Interviewer: A tryptophan stands out in the binding site of this target, a DinB family protein. Its partner is an 89-residue minibinder.

Target sequence: MIEQKTSVKAELLSSMFEFQGKIFDNAFENLTEELALKCPSEHSNHSNWLLGHILHSRYMLANMLGDGTINPFGEIYWKSIENGDYPTINEISKSFAKAGRELKEKLLGTSDAELEAKPAPDKPALIDIVSFFLYHEAYHLGQLGYARKIIGLEAMKSH

Starting binder: MTKAERKRRRAERMLRYVRIMDELEERYGITPENADDVKDEEVIARIARELGVDVEDLRAALLILPEQSTEEGRIAVQFMIDLARRILR

Predicted structure:
């Protein structure tokens, strides 16, 4: 059997997503379905939207890395807050665990050559796109921590 | 099928979806911002006939369009388009 070498860059990116995933999971502490739909301020996104938006971005990245990823809640979470039937945060949590496993599998299956490839000299490499998604998730996790504080909860624990 | 053949098939599929998305916007005014309103099966079937495309390719294009309503989605979809063009050159 030929041993496949996993990219060190892919392992690092996957580990960083896993760390952020722990913070995401901690966001459910003391968060009720009612509180999750409470906007922290006029024109701000509520916790349910932030959680679903992070989940959607994980499926989007996983789908970019390989076919077959389906986001069960995709239509709701790529727009600003609207009137609509939001899934429960419990449903979001369960889907996030699945999305996390799929993203990990696809990242660890991505070679250094693939991560470093550019479609053209003036276009970003795949690793730049993955890094942007990592930043985007951290950005929304920060918003989520702030939203939690405003609605009377503590920000997420990092452990 | 080899890894290279799978990449080529995926790239070909992506470019078919791009052509459909362009036609949807040009001929029907269907954009990333309103594509998720297109749900009526009779309307979808009529559009597929009028465009002369496989209805399942049309459904896929209608799912990809709204992804582009966000910055991260635009970035991801554009990367996939650029990669498909490079593979098929």

How do they meet?

Designer: That tryptophan, target W78, meets binder helix 3 and the following loop. Helix 4 covers a largely nonpolar patch, while helix 1 offers positive charges to target D67 and E114. Each mutant is compared with the parent, the best design so far. The structures, and every gain, loss or tie, are computed rather than measured.

Interviewer: True or false: the mutant with R10A and F79I binds less tightly than the parent.

Designer: True, far less tightly in the prediction. In the parent, R10 on helix 1 pairs with target D67 and hydrogen-bonds to the target backbone at N63 and M64. F79 on helix 4 rests against target M64, P119, L126 and I129. The mutant cannot be placed reliably, and neither replacement can be blamed alone.

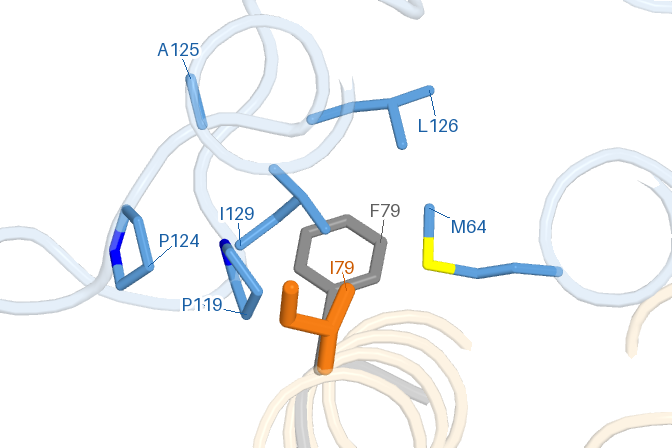
F79I laid onto the parent's pose near target M64, P119, L126 and I129, with the old side chain gray, the new one orange and target residues blue. These views use one predicted model apiece and draw its polar contacts as dashes; the discussion ignores those that don't recur across predictions.

Interviewer: Is the mutant with R10Q and E67R a weaker or stronger partner?

Designer: Weaker, as modelled. Neutral Q10 only grazes target N63, M64 and D67, losing the salt bridge. On helix 3, E67 hydrogen-bonds to target H56, whereas R67 lies against target M60 and W78 and pairs with target E75. That new charge pair apparently cannot cover the losses.

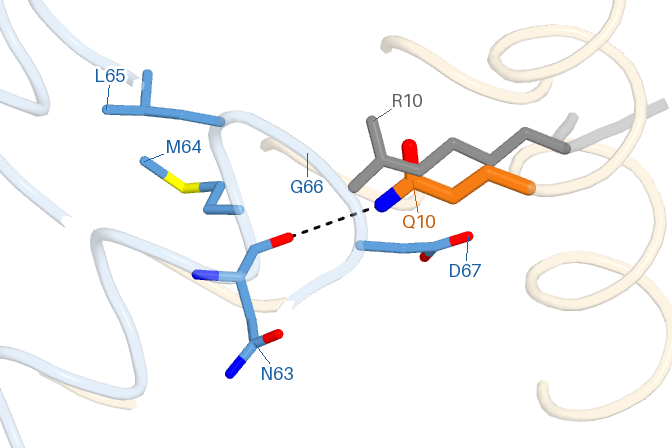
R10Q beside target N63, M64, G66 and D67.

Interviewer: Is the binder improved by D36A with R86A?

Designer: It appears so; predicted binding improves, and this becomes the parent. Loop residue D36 gives up a salt bridge to target K79 and contact with target E75, while position 86 on helix 4 still touches target P119. Removing an acid near target E75 might ease repulsion, but the contacts offer no clear explanation.

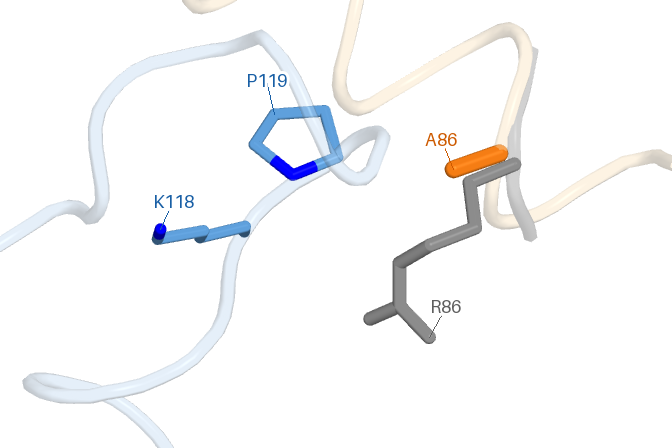
R86A beside target K118 and P119.

Interviewer: After R10K and E67V, does the binder attach better?

Designer: No, it is predicted to attach far less well. K10 reaches the target backbone at N63 and G66 but loses the salt bridge to target D67, so charge alone may not replace arginine's forked tip. V67 touches target M60, but its side chain cannot hydrogen-bond to target H56. Either loss could matter.

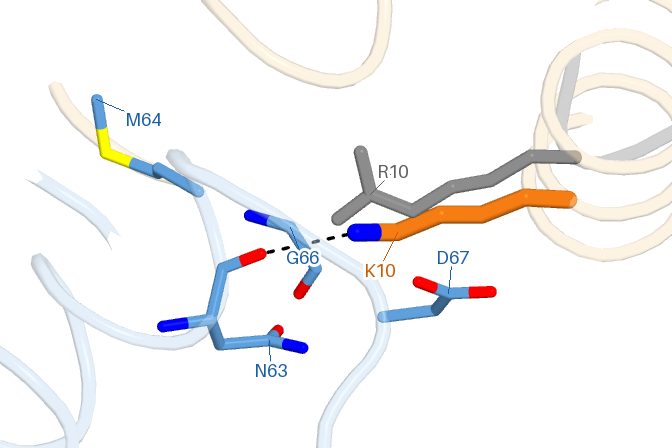
R10K near target N63, M64, G66 and D67.

Interviewer: How does E67V with F79V look for binding?

Designer: Poor; computed binding deteriorates sharply, and no dependable pose emerges. Valine lacks both the acid that E67 offers target H56 and the broad ring that F79 sets among target M64, P119, L126 and I129, which may explain the drop.

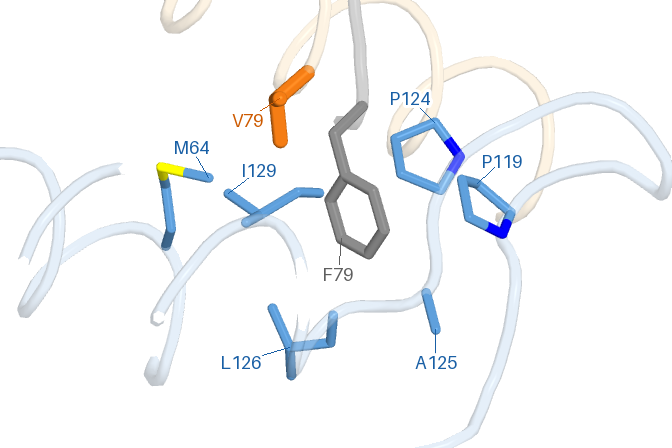
F79V with target M64, P119, L126 and I129.

Interviewer: If the mutant with E67V and A76Y were made, would it lose grip?

Designer: Yes, its grip is expected to loosen greatly. V67 touches target W78, without the bond to target H56. On helix 4, little A76 sits against target M60 and F133; Y76 leaves the latter, reaching target M64 and hydrogen-bonding to target N63. Binder E72 also loses target M60, possibly through crowding.

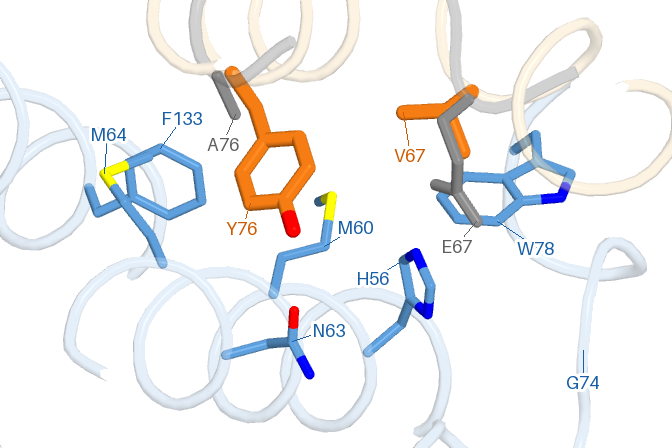
A76Y and E67V among target H56, M60, N63, M64, W78 and F133.

Interviewer: True or false: E67Y with M80I weakens binding.

Designer: True, and the predicted loss is large. Y67 lies against target H56, M60 and W78 but lacks glutamate's hydrogen bond. On helix 4, I80 touches target M64 as methionine does. Farther away, binder K7 and R13 lose their salt bridges, so the damage may extend beyond the replaced positions.

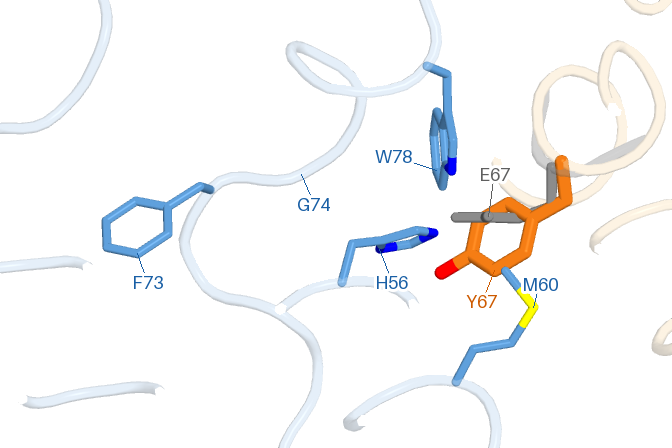
E67Y beside target H56, M60 and W78.

Interviewer: Do E67Q and A76M make a weaker or stronger partner?

Designer: Weaker, by the prediction. Q67 touches target M60 but drops the bond to target H56. M76 adds target L61 and M64 to alanine's contacts, yet binder R10 loses its salt bridge, and E72 and I75 lose some packing. Bulk at 76 may keep helix 4 from settling, though both mutants enlarged there also alter 67.

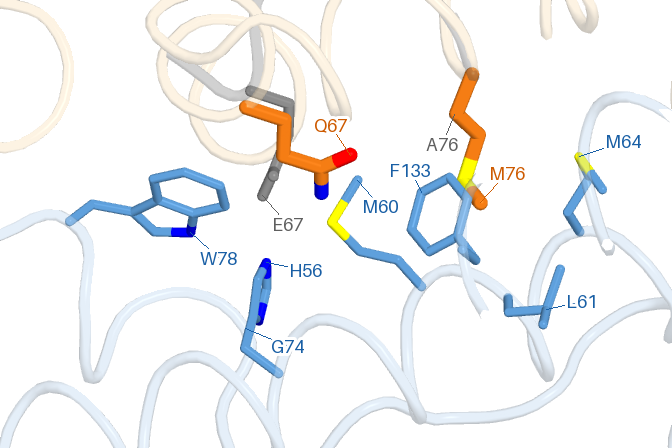
A76M and E67Q among target H56, M60, L61, M64 and F133.

Interviewer: Do L63R and V77S improve the binder?

Designer: They appear to; modelled binding strengthens, and both pass into the parent. On helix 3, L63 has no lasting target contact, whereas the longer arginine reaches target I70. Position 77 on helix 4 makes no stable contact either way. Binder D37 gains a salt bridge to target K79, and E67 settles against target H56 and M60, so some benefit may be indirect.

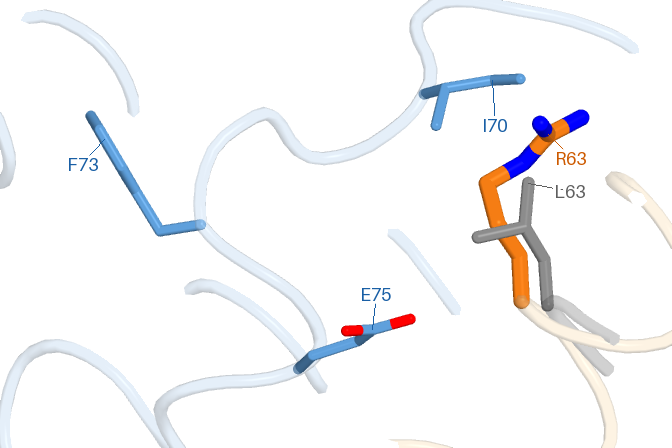
L63R near target I70, F73 and E75.

Interviewer: Can you say whether the binder attaches better after E67N and E72L?

Designer: No better; predicted attachment is about as before, so the parent stays. N67 keeps the hydrogen bond to target H56. On helix 4, L72 gives up glutamate's bonds to target H53 and H136 but still nestles against target F132, F133 and H136. Packing may matter more there than those bonds.

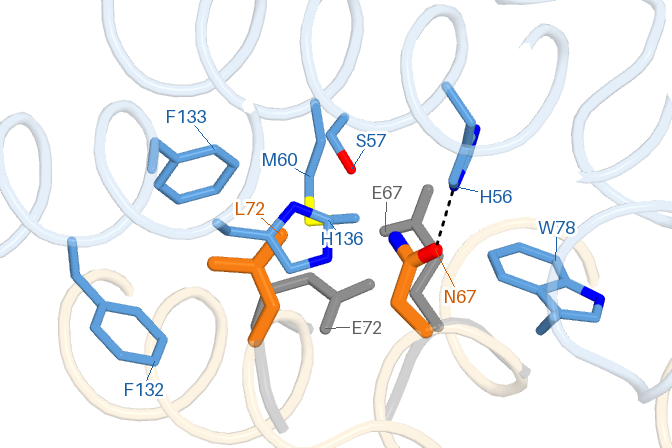
E72L and E67N among target H56, M60, F132, F133 and H136.

Interviewer: How do P66G and F79Y look?

Designer: Promising: computed binding improves, and this becomes the parent. On helix 3, proline rests on target W78, which glycine only brushes. Y79 keeps the ring's contacts with target P119, L126 and I129 and adds target M64, which F79 misses in the preceding parent. Fuller packing could help, as could removing a proline from a helix.

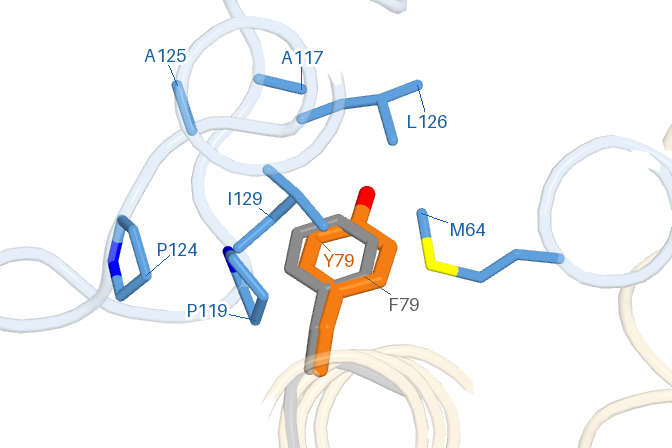
F79Y among target M64, P119, L126 and I129.

Interviewer: Would a mutant with K7L and Y79F lose grip?

Designer: Yes, a great deal, as modelled. On helix 1, leucine cannot keep K7's salt bridge to target E114. The binder shifts, and F79 meets target F132 instead of tyrosine's partners. Phenylalanine fits the usual site in earlier parents, so the lost charge pair may contribute, but the effects are not separated.

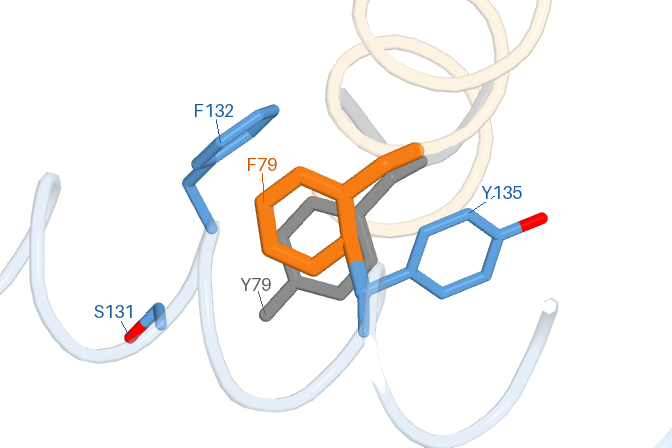
Y79F near target S131, F132 and Y135, with the parent laid onto the mutant's pose.

Interviewer: True or false: with A36G and E72D, the binder holds less tightly.

Designer: False; predicted binding is roughly equal, and the parent is kept. A36 leans on target W78 in this parent, while glycine scarcely reaches it. The shorter D72 trades hydrogen bonds with target H53 and H136 for one with target S57, retaining packing against target M60, F133 and H136. Position 72 again seems adaptable.

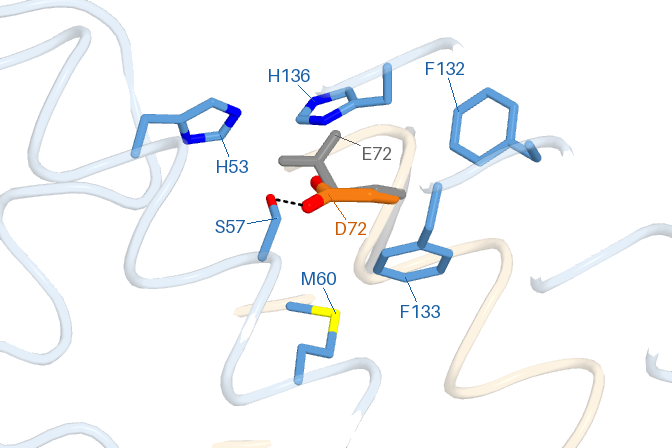
E72D among target H53, S57, M60, F133 and H136.

Interviewer: Is the mutant with G66L and D82L weaker or stronger?

Designer: Weaker, the prediction says. Binder L66 gains packing against target E75 and W78. On helix 4, L82 still touches target P119 and K123 but loses aspartate's salt bridge to that lysine, and binder A86 leaves target P119. The charge pair may be worth more than the added nonpolar contact.

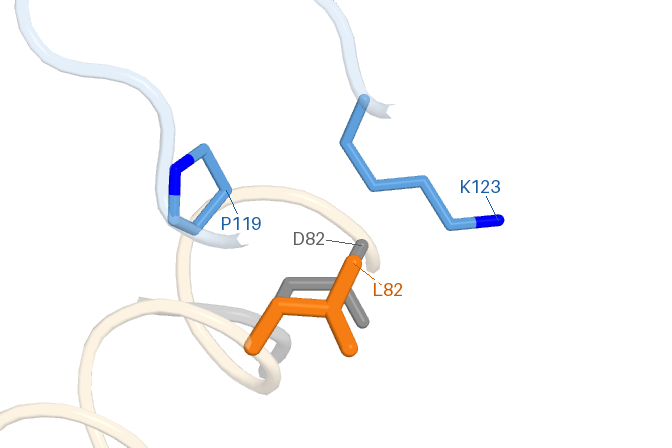
D82L beside target P119 and K123.

Interviewer: Is the binder improved by K3Y and G73W?

Designer: It appears not; predicted binding worsens. On helix 1, Y3 replaces a salt bridge to target E114 with a hydrogen bond and packing, and K7 loses its bridge too. On helix 4, G73 hardly meets target M60, whereas tryptophan spreads across target H53, H56, M60, Y77, W78 and F133 and bonds to target S57. Lost charge pairs or crowding may outweigh that broad contact.

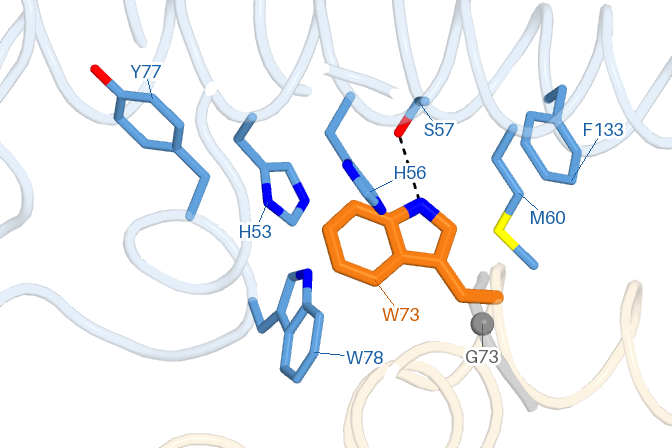
G73W among target H53, H56, S57, M60, Y77, W78 and F133.

Interviewer: Which design ranks highest overall?

Designer: The one carrying D36A, L63R, P66G, V77S, F79Y and R86A. It is predicted to bind far better than the start, with a confidently modelled interface.

Its sequence: MTKAERKRRRAERMLRYVRIMDELEERYGITPENAADVKDEEVIARIARELGVDVEDLRAALRILGEQSTEEGRIASQYMIDLARAILR

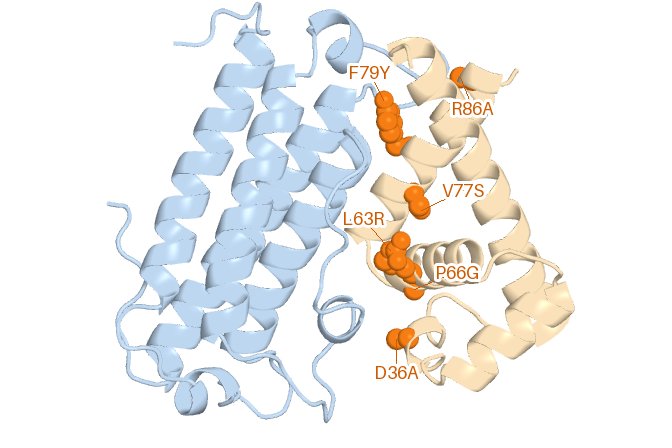
The final complex, with the target pale blue, the binder pale orange and side chains that differ from the start as orange spheres.

Interviewer: What does this target want from a binder?

Designer: The predictions favor an aromatic ring at binder position 79, tyrosine in the best design, against target M64, P119, L126 and I129, with I75, A76 and M80 extending the nonpolar face. Around it they favor complementary charges: K3 and K7 for target E114, R10 and R13 for target D67, and D82 for target K123.

Position 67 seems to suit glutamate or asparagine, both able to hydrogen-bond to target H56, although the final model shows only packing there. Position 72 accepts glutamate, aspartate or leucine, all touching target F133 and H136.

The predictions discourage bulk at 73 and 76, smaller branched residues at 79, and removing the charges at 3, 7, 10 or 82. Because the replacements come in pairs, each of these preferences remains an inference.